This site asks a binder to handle mixed chemistry: exposed aromatic and aliphatic side chains lie among acidic and basic ones, beside loops with backbone groups available for hydrogen bonding. Covering the greasy parts means accommodating their polar neighbours too. The target is an Imm8 family immunity protein from Rhizobium, possibly a single domain of it, and the binder is an antibody Fv. All structures and binding outcomes here are computed, not measured.

Target: MKAKVTKIRPLNFSFDGYTPENVSHFYFPAEALIGPEDNDGAEIFSFEVSSPSWFAENQLDRPRFARHWIFMDCYDEIALKALIVETVETVESIEGECWEDIATKLSRFMFWEFEDYQPYNP

Starting Fv: VH: EVKLQESGPSLVKPSQTLSLTCSVTGDSVRNNLISWIRQFPGNRLEYMGFVSYTGATDYNPSLKSRISITRDTSKNQYYLDLNSVTTEDTAVYYCANLNDGYWGQGTTVTVSS VL: DIELTQSPATLSVTPGNSVSISCRASQSLDSEDGYIQLFWYQQKSHESPRLLIKYNSERASGIPSRFSGSGSGTDFTLSINSVETEDLAVYFCQQSTGSPPTFGGGTKLEIK

Binder residues are marked HC (heavy chain) or LC (light chain), and unmarked residues are the target's. Numbering is sequential along each chain. Each trial modifies the current lead and is compared with it.

## Trial 1: LC 97 and 98

Tyrosine in place of LC Thr97, with lysine in place of LC Gly98, is predicted to improve binding greatly. In CDR-L3, the threonine only grazed Phe13 and Ser14. The tyrosine lies against Ser14, Asp16 and Gly17 and makes a backbone hydrogen bond with Ser14, while the lysine stays peripheral. The ring's broader coverage is the likelier cause, though neither mutation is tested alone. This becomes the current lead.

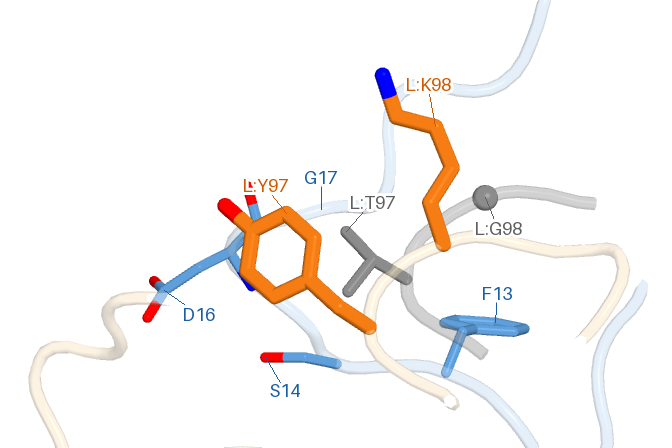
Tyrosine for LC Thr97 and lysine for LC Gly98 near Phe13, Ser14, Asp16 and Gly17, with old side chains gray, new ones orange and target residues blue. Dashes in these pictures mark polar contacts in a single prediction; the discussion ignores those that don't recur across predictions.

## Trial 2: HC 30 and 99

With threonine in place of HC Arg30 and glutamine in place of HC Asn99, the design is inferior by the score. The CDR-H1 arginine rested on Phe111 and hydrogen-bonded to the Glu115 backbone, and threonine seems too short for either job. The glutamine's closer contact with Leu11 apparently cannot compensate.

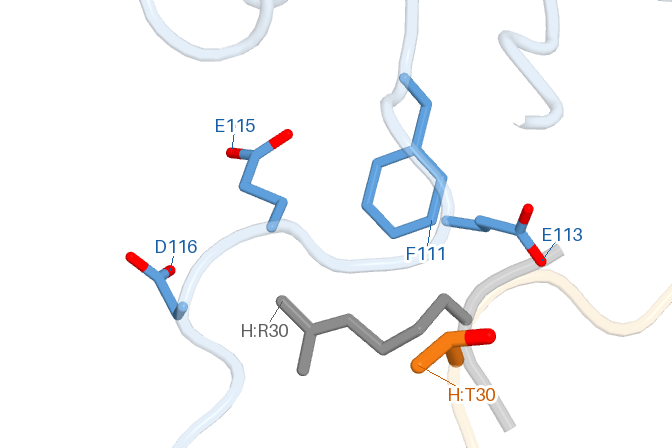
Threonine for HC Arg30, with Phe111, Glu113 and Glu115.

## Trial 3: HC 50, LC 32 and 101

Alanine in place of HC Phe50, glutamine in place of LC Glu32 and alanine in place of LC Pro101 give an expected weaker binder. The phenylalanine's contacts with Tyr27 and Pro29 vanish, as does the proline's with Asn12. Glutamine removes a negative charge beside Asp16, but the lost packing probably matters more.

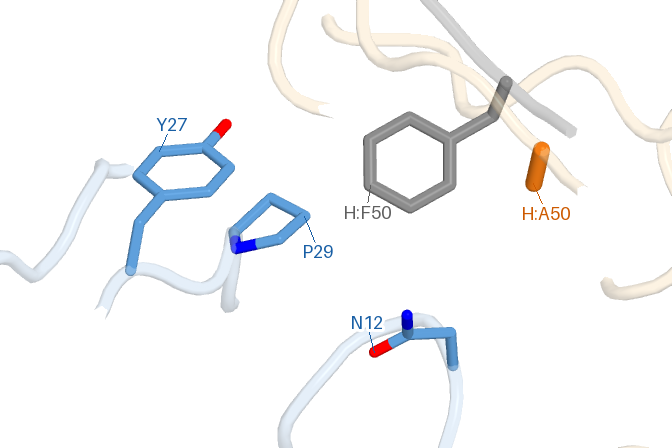
Alanine for HC Phe50, with Asn12, Tyr27 and Pro29.

## Trial 4: HC 54 and 57

Serine in place of HC Thr54 and isoleucine in place of HC Thr57 are together predicted to impair binding. In CDR-H2, serine keeps the Glu48 hydrogen bond and Trp69 contact but fits less closely against Glu48. Isoleucine loses a faint touch on Tyr27, and HC Tyr53 loses its bond to His68. Neither mutation stands out as the cause.

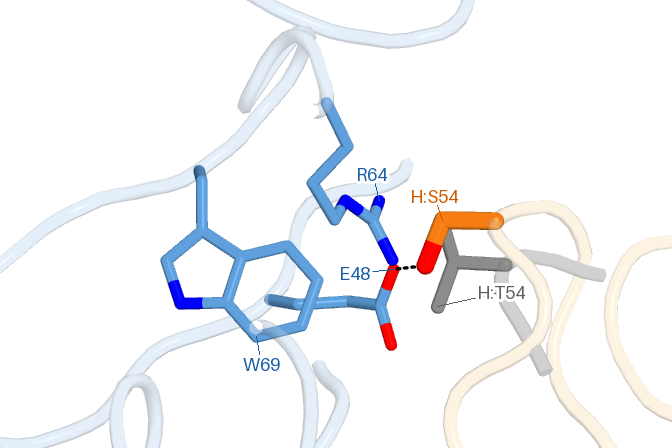
Serine for HC Thr54, with Glu48, Arg64 and Trp69.

## Trial 5: HC 98 and LC 96

A much weaker binder is expected from tyrosine in place of HC Leu98 plus asparagine in place of LC Ser96. The tyrosine reaches Leu11, which the leucine did not. The asparagine retains the Asn12 contact and Phe13 backbone bond but drops the one to Ser14. Extra bulk may displace the loops, although these contacts hardly explain so large a decline.

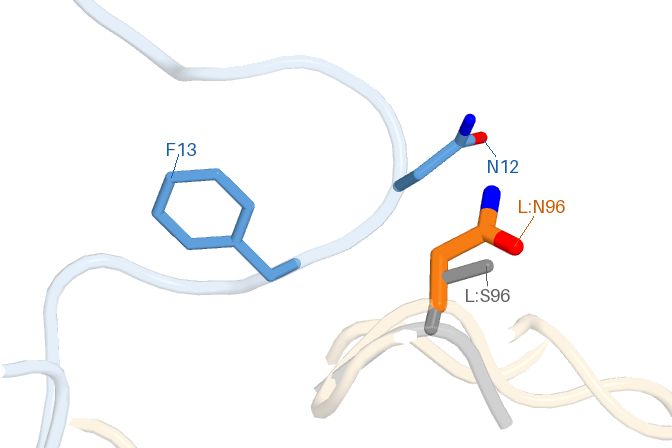
Asparagine for LC Ser96, with Asn12 and Phe13.

## Trial 6: HC 30 and 53

Lysine in place of both HC Arg30 and HC Tyr53 is inferior by the score. HC Lys30 keeps the charge yet loses Phe111 and Glu115, suggesting that arginine's flat guanidinium group matters. HC Lys53 still meets Phe111, but hydrogen-bonds to Ser46 instead of His68.

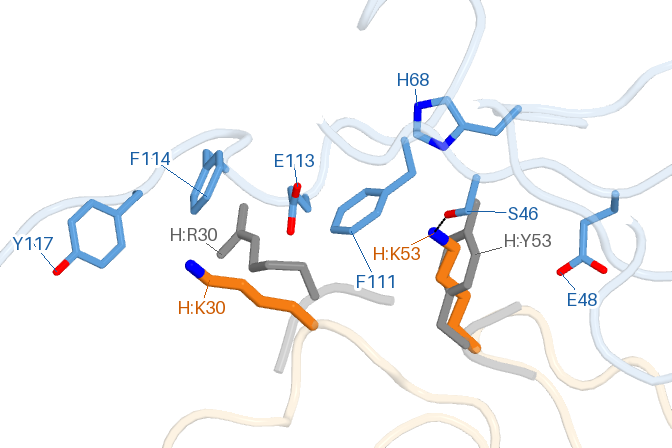
Lysines for HC Arg30 and HC Tyr53, with Ser46, His68 and Phe111.

## Trial 7: LC 30

Threonine in place of LC Asp30 is predicted to impair binding. Both residues only skim Asp16. Elsewhere, LC Ser96 loses its Ser14 bond and LC Tyr97 leaves Gly17, while other hydrogen bonds form. The contacts offer no clear explanation.

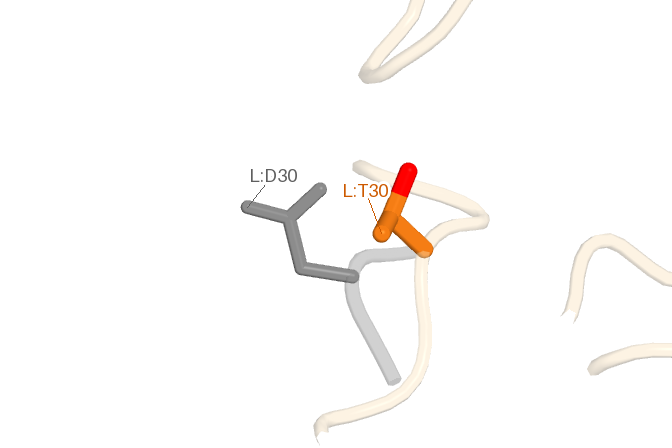
Threonine for LC Asp30, with no target residue near enough to draw.

## Trial 8: HC 30

Isoleucine in place of HC Arg30 yields an expected weaker binder. It preserves the Phe111 contact but cannot donate a side-chain hydrogen bond to the Glu115 backbone. This lone mutation suggests that hydrophobic contact is only part of what arginine supplies on this acidic loop.

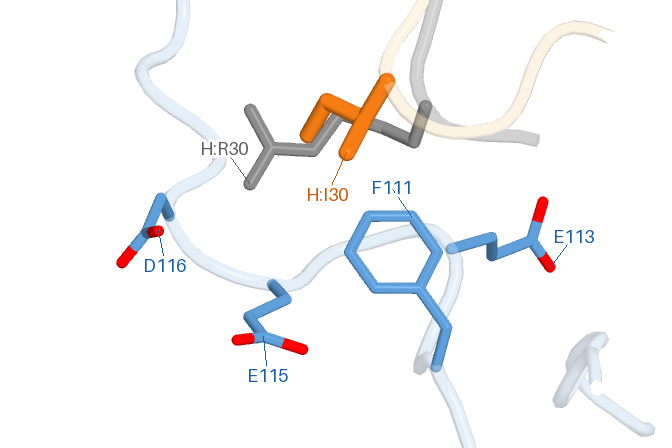
Isoleucine for HC Arg30, with Phe111, Glu113 and Glu115.

## Trial 9: HC 30 and 53, LC 31

Combining threonine in place of HC Arg30, isoleucine in place of HC Tyr53 and alanine in place of LC Ser31 is inferior by the score. Both HC positions let go of Phe111, and their bonds to Glu115 and His68 disappear. The alanine also loosens contact with Asp16. Shorter side chains plausibly leave these surfaces uncovered.

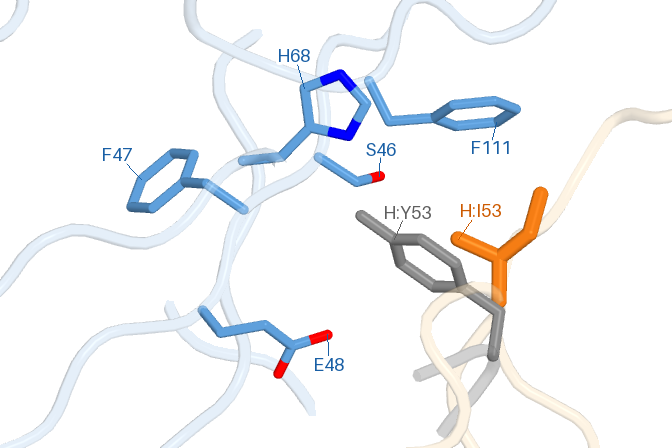
Isoleucine for HC Tyr53, with Ser46, His68 and Phe111.

## Trial 10: HC 29 and 100, LC 32

Leucine in place of HC Val29, arginine in place of HC Asp100 and serine in place of LC Glu32 produce an expected stronger binder. In CDR-H3, arginine forms a salt bridge with Glu31 where aspartate made no contact. In CDR-L1, serine keeps the backbone bond to Asp16 and replaces charge repulsion with a side-chain hydrogen bond. Neither valine nor leucine engages the target here. Better charge matching is a reasonable inference, and all three mutations enter the current lead.

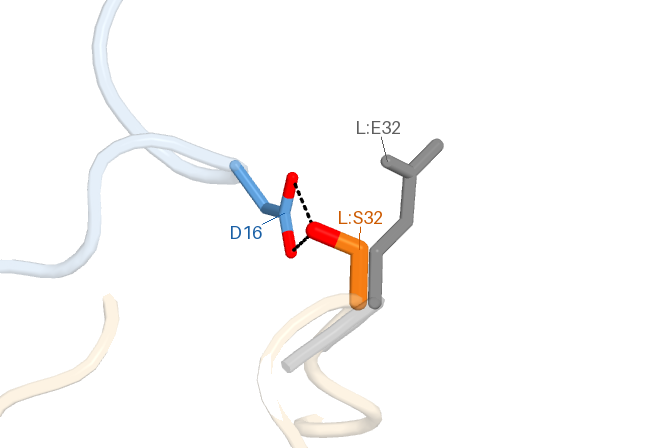
Serine for LC Glu32, with Asp16.

## Trial 11: HC 30, LC 35 and 97

Proline in place of HC Arg30, proline in place of LC Tyr35 and leucine in place of LC Tyr97 are predicted to impair binding severely. HC Pro30 touches Phe111 and Glu113 but lacks the Glu115 bond, and LC Pro35 abandons Lys7. The leucine keeps only the Ser14 backbone bond, losing the ring's coverage through to Gly17. Any of these losses could contribute.

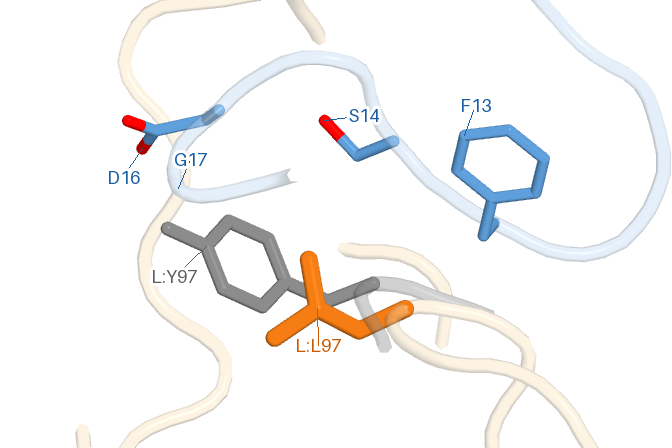
Leucine for LC Tyr97, with Ser14, Asp16 and Gly17.

## Trial 12: HC 53 and LC 31

The design with threonine in place of HC Tyr53 and histidine in place of LC Ser31 is far inferior by the score. Histidine bonds to Ser14 and presses against it and Asp16, both of which serine only brushed. However, the threonine and HC Arg30 both lose Phe111, which may outweigh that gain.

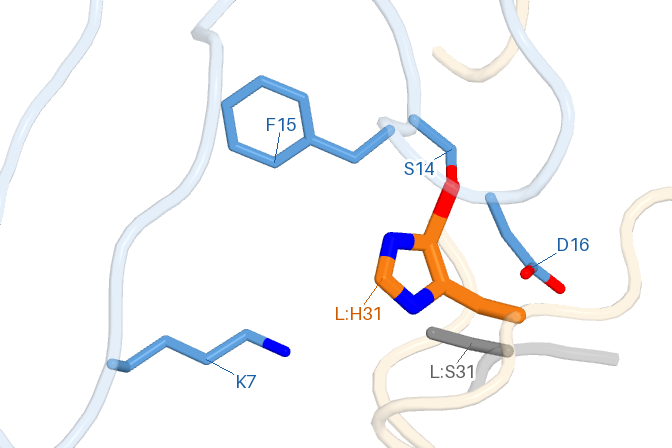
Histidine for LC Ser31, with Ser14 and Asp16.

## Trial 13: LC 31

Arginine in place of LC Ser31 is expected to make a much weaker binder. It gains the same contacts as histidine, with no salt bridge to Asp16. Meanwhile LC Ser32 loses a hydrogen bond to Asp16, LC Tyr97 loses packing there, and HC Arg30 loses its Glu115 bond. A large residue here probably crowds out better interactions.

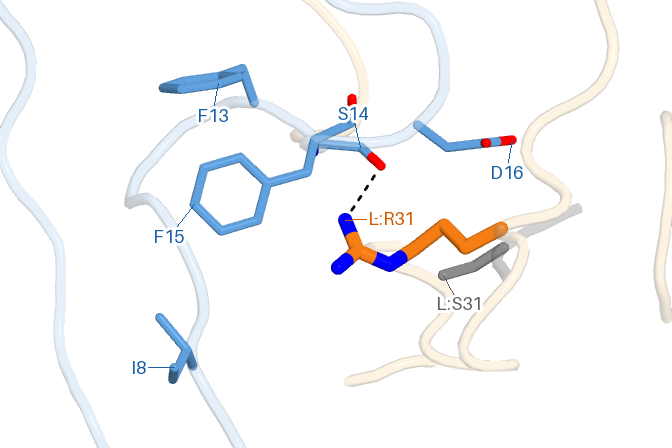
Arginine for LC Ser31, with Ser14, Phe15 and Asp16.

## Trial 14: HC 52, LC 33 and 96

A large predicted impairment follows alanine in place of HC Ser52, tyrosine in place of LC Asp33 and threonine in place of LC Ser96. Alanine lacks the hydroxyl that bonded to Glu48. Tyrosine gives up a Lys7 salt bridge, instead meeting Phe15 and Asp16 and bonding to Glu77 and Lys81. Threonine trades Asn12 contact for a Phe13 backbone bond. The lost polar pairings may be worth more than their replacements.

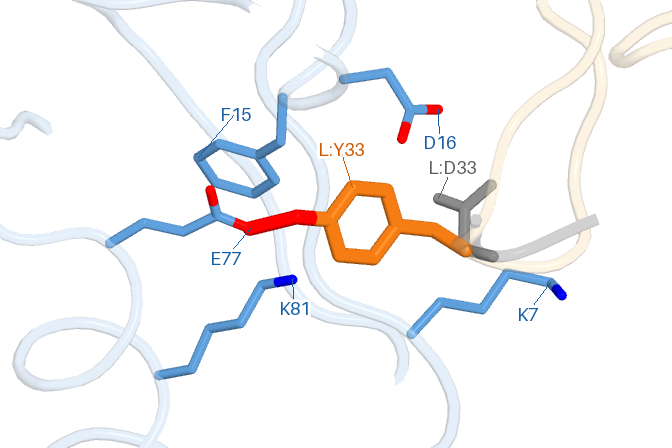
Tyrosine for LC Asp33, with Lys7, Phe15, Glu77 and Lys81.

## Trial 15: HC 54

Serine in place of HC Thr54, this time alone, is superior by the score. The Glu48 hydrogen bond survives, though this position's packing with Glu48 and Trp69 goes, as does the bond from HC Arg30 to Glu115. HC Tyr53 now lies against Glu48 and bonds to the Phe47 backbone, so removing a methyl may let its neighbour settle. Trial 4's decline may therefore reflect the isoleucine or the earlier background. The serine joins the current lead.

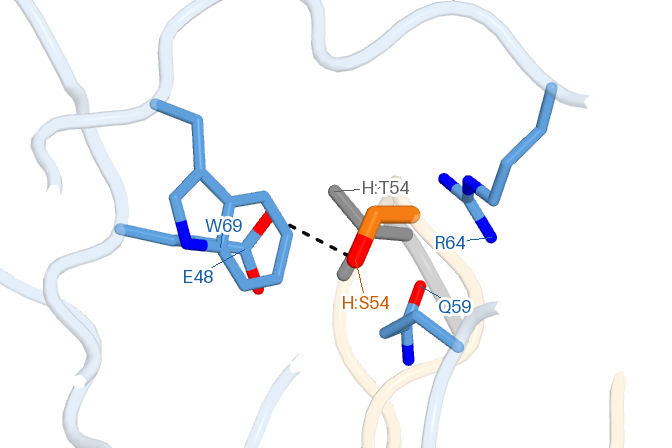
Serine for HC Thr54, with Glu48, Arg64 and Trp69.

## Trial 16: HC 30 and LC 33

Leucine in place of HC Arg30 with tyrosine in place of LC Asp33 is far inferior by the score. Leucine misses Phe111, and neighbouring CDR-H1 residues lose contacts with Ser46, Phe111 and Phe114. Tyrosine again exchanges the Lys7 salt bridge for bonds to Glu77 and Lys81. Both changes could be costly.

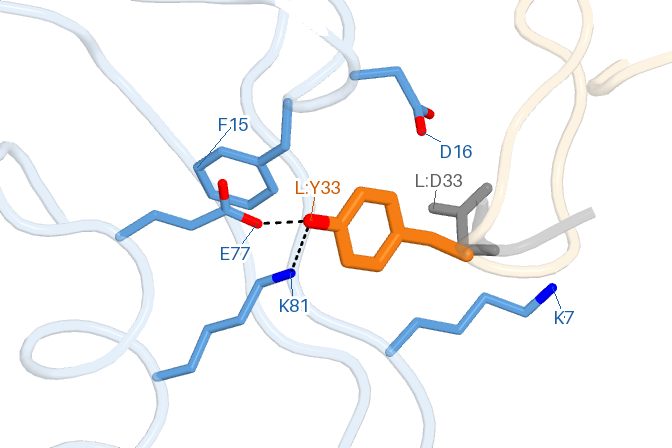
Tyrosine for LC Asp33, with Lys7, Asp16, Glu77 and Lys81.

## Trial 17: HC 54 and LC 97

Threonine in place of HC Ser54 and arginine in place of LC Tyr97 are predicted to impair binding. Threonine regains its Glu48 and Trp69 packing but undoes the previous improvement. Arginine keeps the bonds to the target backbone and forms a salt bridge with Asp16, yet no longer covers Asp16 and Gly17. The reversion prevents judging arginine separately.

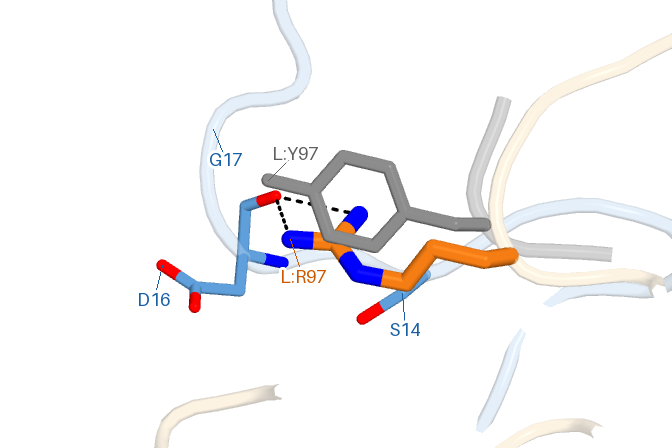
Arginine for LC Tyr97, with Ser14, Asp16 and Gly17.

## What this target wants

The best design comes from trial 15 and is far superior to the start by the score, with a confidently predicted interface. It carries HC Leu29, HC Ser54, HC Arg100, LC Ser32, LC Tyr97 and LC Lys98.

Final Fv: VH: EVKLQESGPSLVKPSQTLSLTCSVTGDSLRNNLISWIRQFPGNRLEYMGFVSYSGATDYNPSLKSRISITRDTSKNQYYLDLNSVTTEDTAVYYCANLNRGYWGQGTTVTVSS VL: DIELTQSPATLSVTPGNSVSISCRASQSLDSSDGYIQLFWYQQKSHESPRLLIKYNSERASGIPSRFSGSGSGTDFTLSINSVETEDLAVYFCQQSYKSPPTFGGGTKLEIK

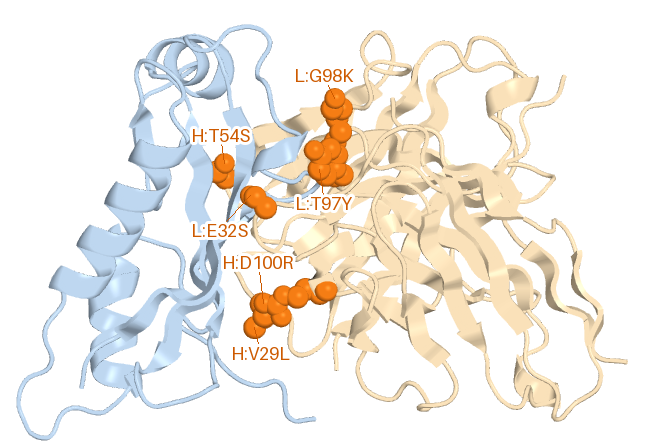
The final complex, with target pale blue, binder pale orange and mutated side chains as orange spheres.

The predictions favor aromatic rings at LC 97 over Ser14 to Gly17, at HC 50 against Tyr27 and Pro29, at HC 53 against Phe111, and at LC 35 against Lys7, though this evidence comes from combined mutations. Arginine at HC 30 also covers Phe111, and no variant replacing it improves the score. In the final model, HC Leu29 reaches Phe114 and Tyr117.

Acidic sites appear to prefer small hydroxyl residues: serines at HC 52 and 54 for Glu48, and at LC 31 and 32 for Asp16. Serine at LC 96 allows backbone pairing with Phe13 and Ser14. The favored charges are aspartate at LC 33 for Lys7 and arginine at HC 100, whose partner in the final model is Glu113.

The predictions argue against bulk at LC 31, an acid at LC 32, and stripping away the interface rings. New contacts seem to help only when they leave the surrounding ones largely intact.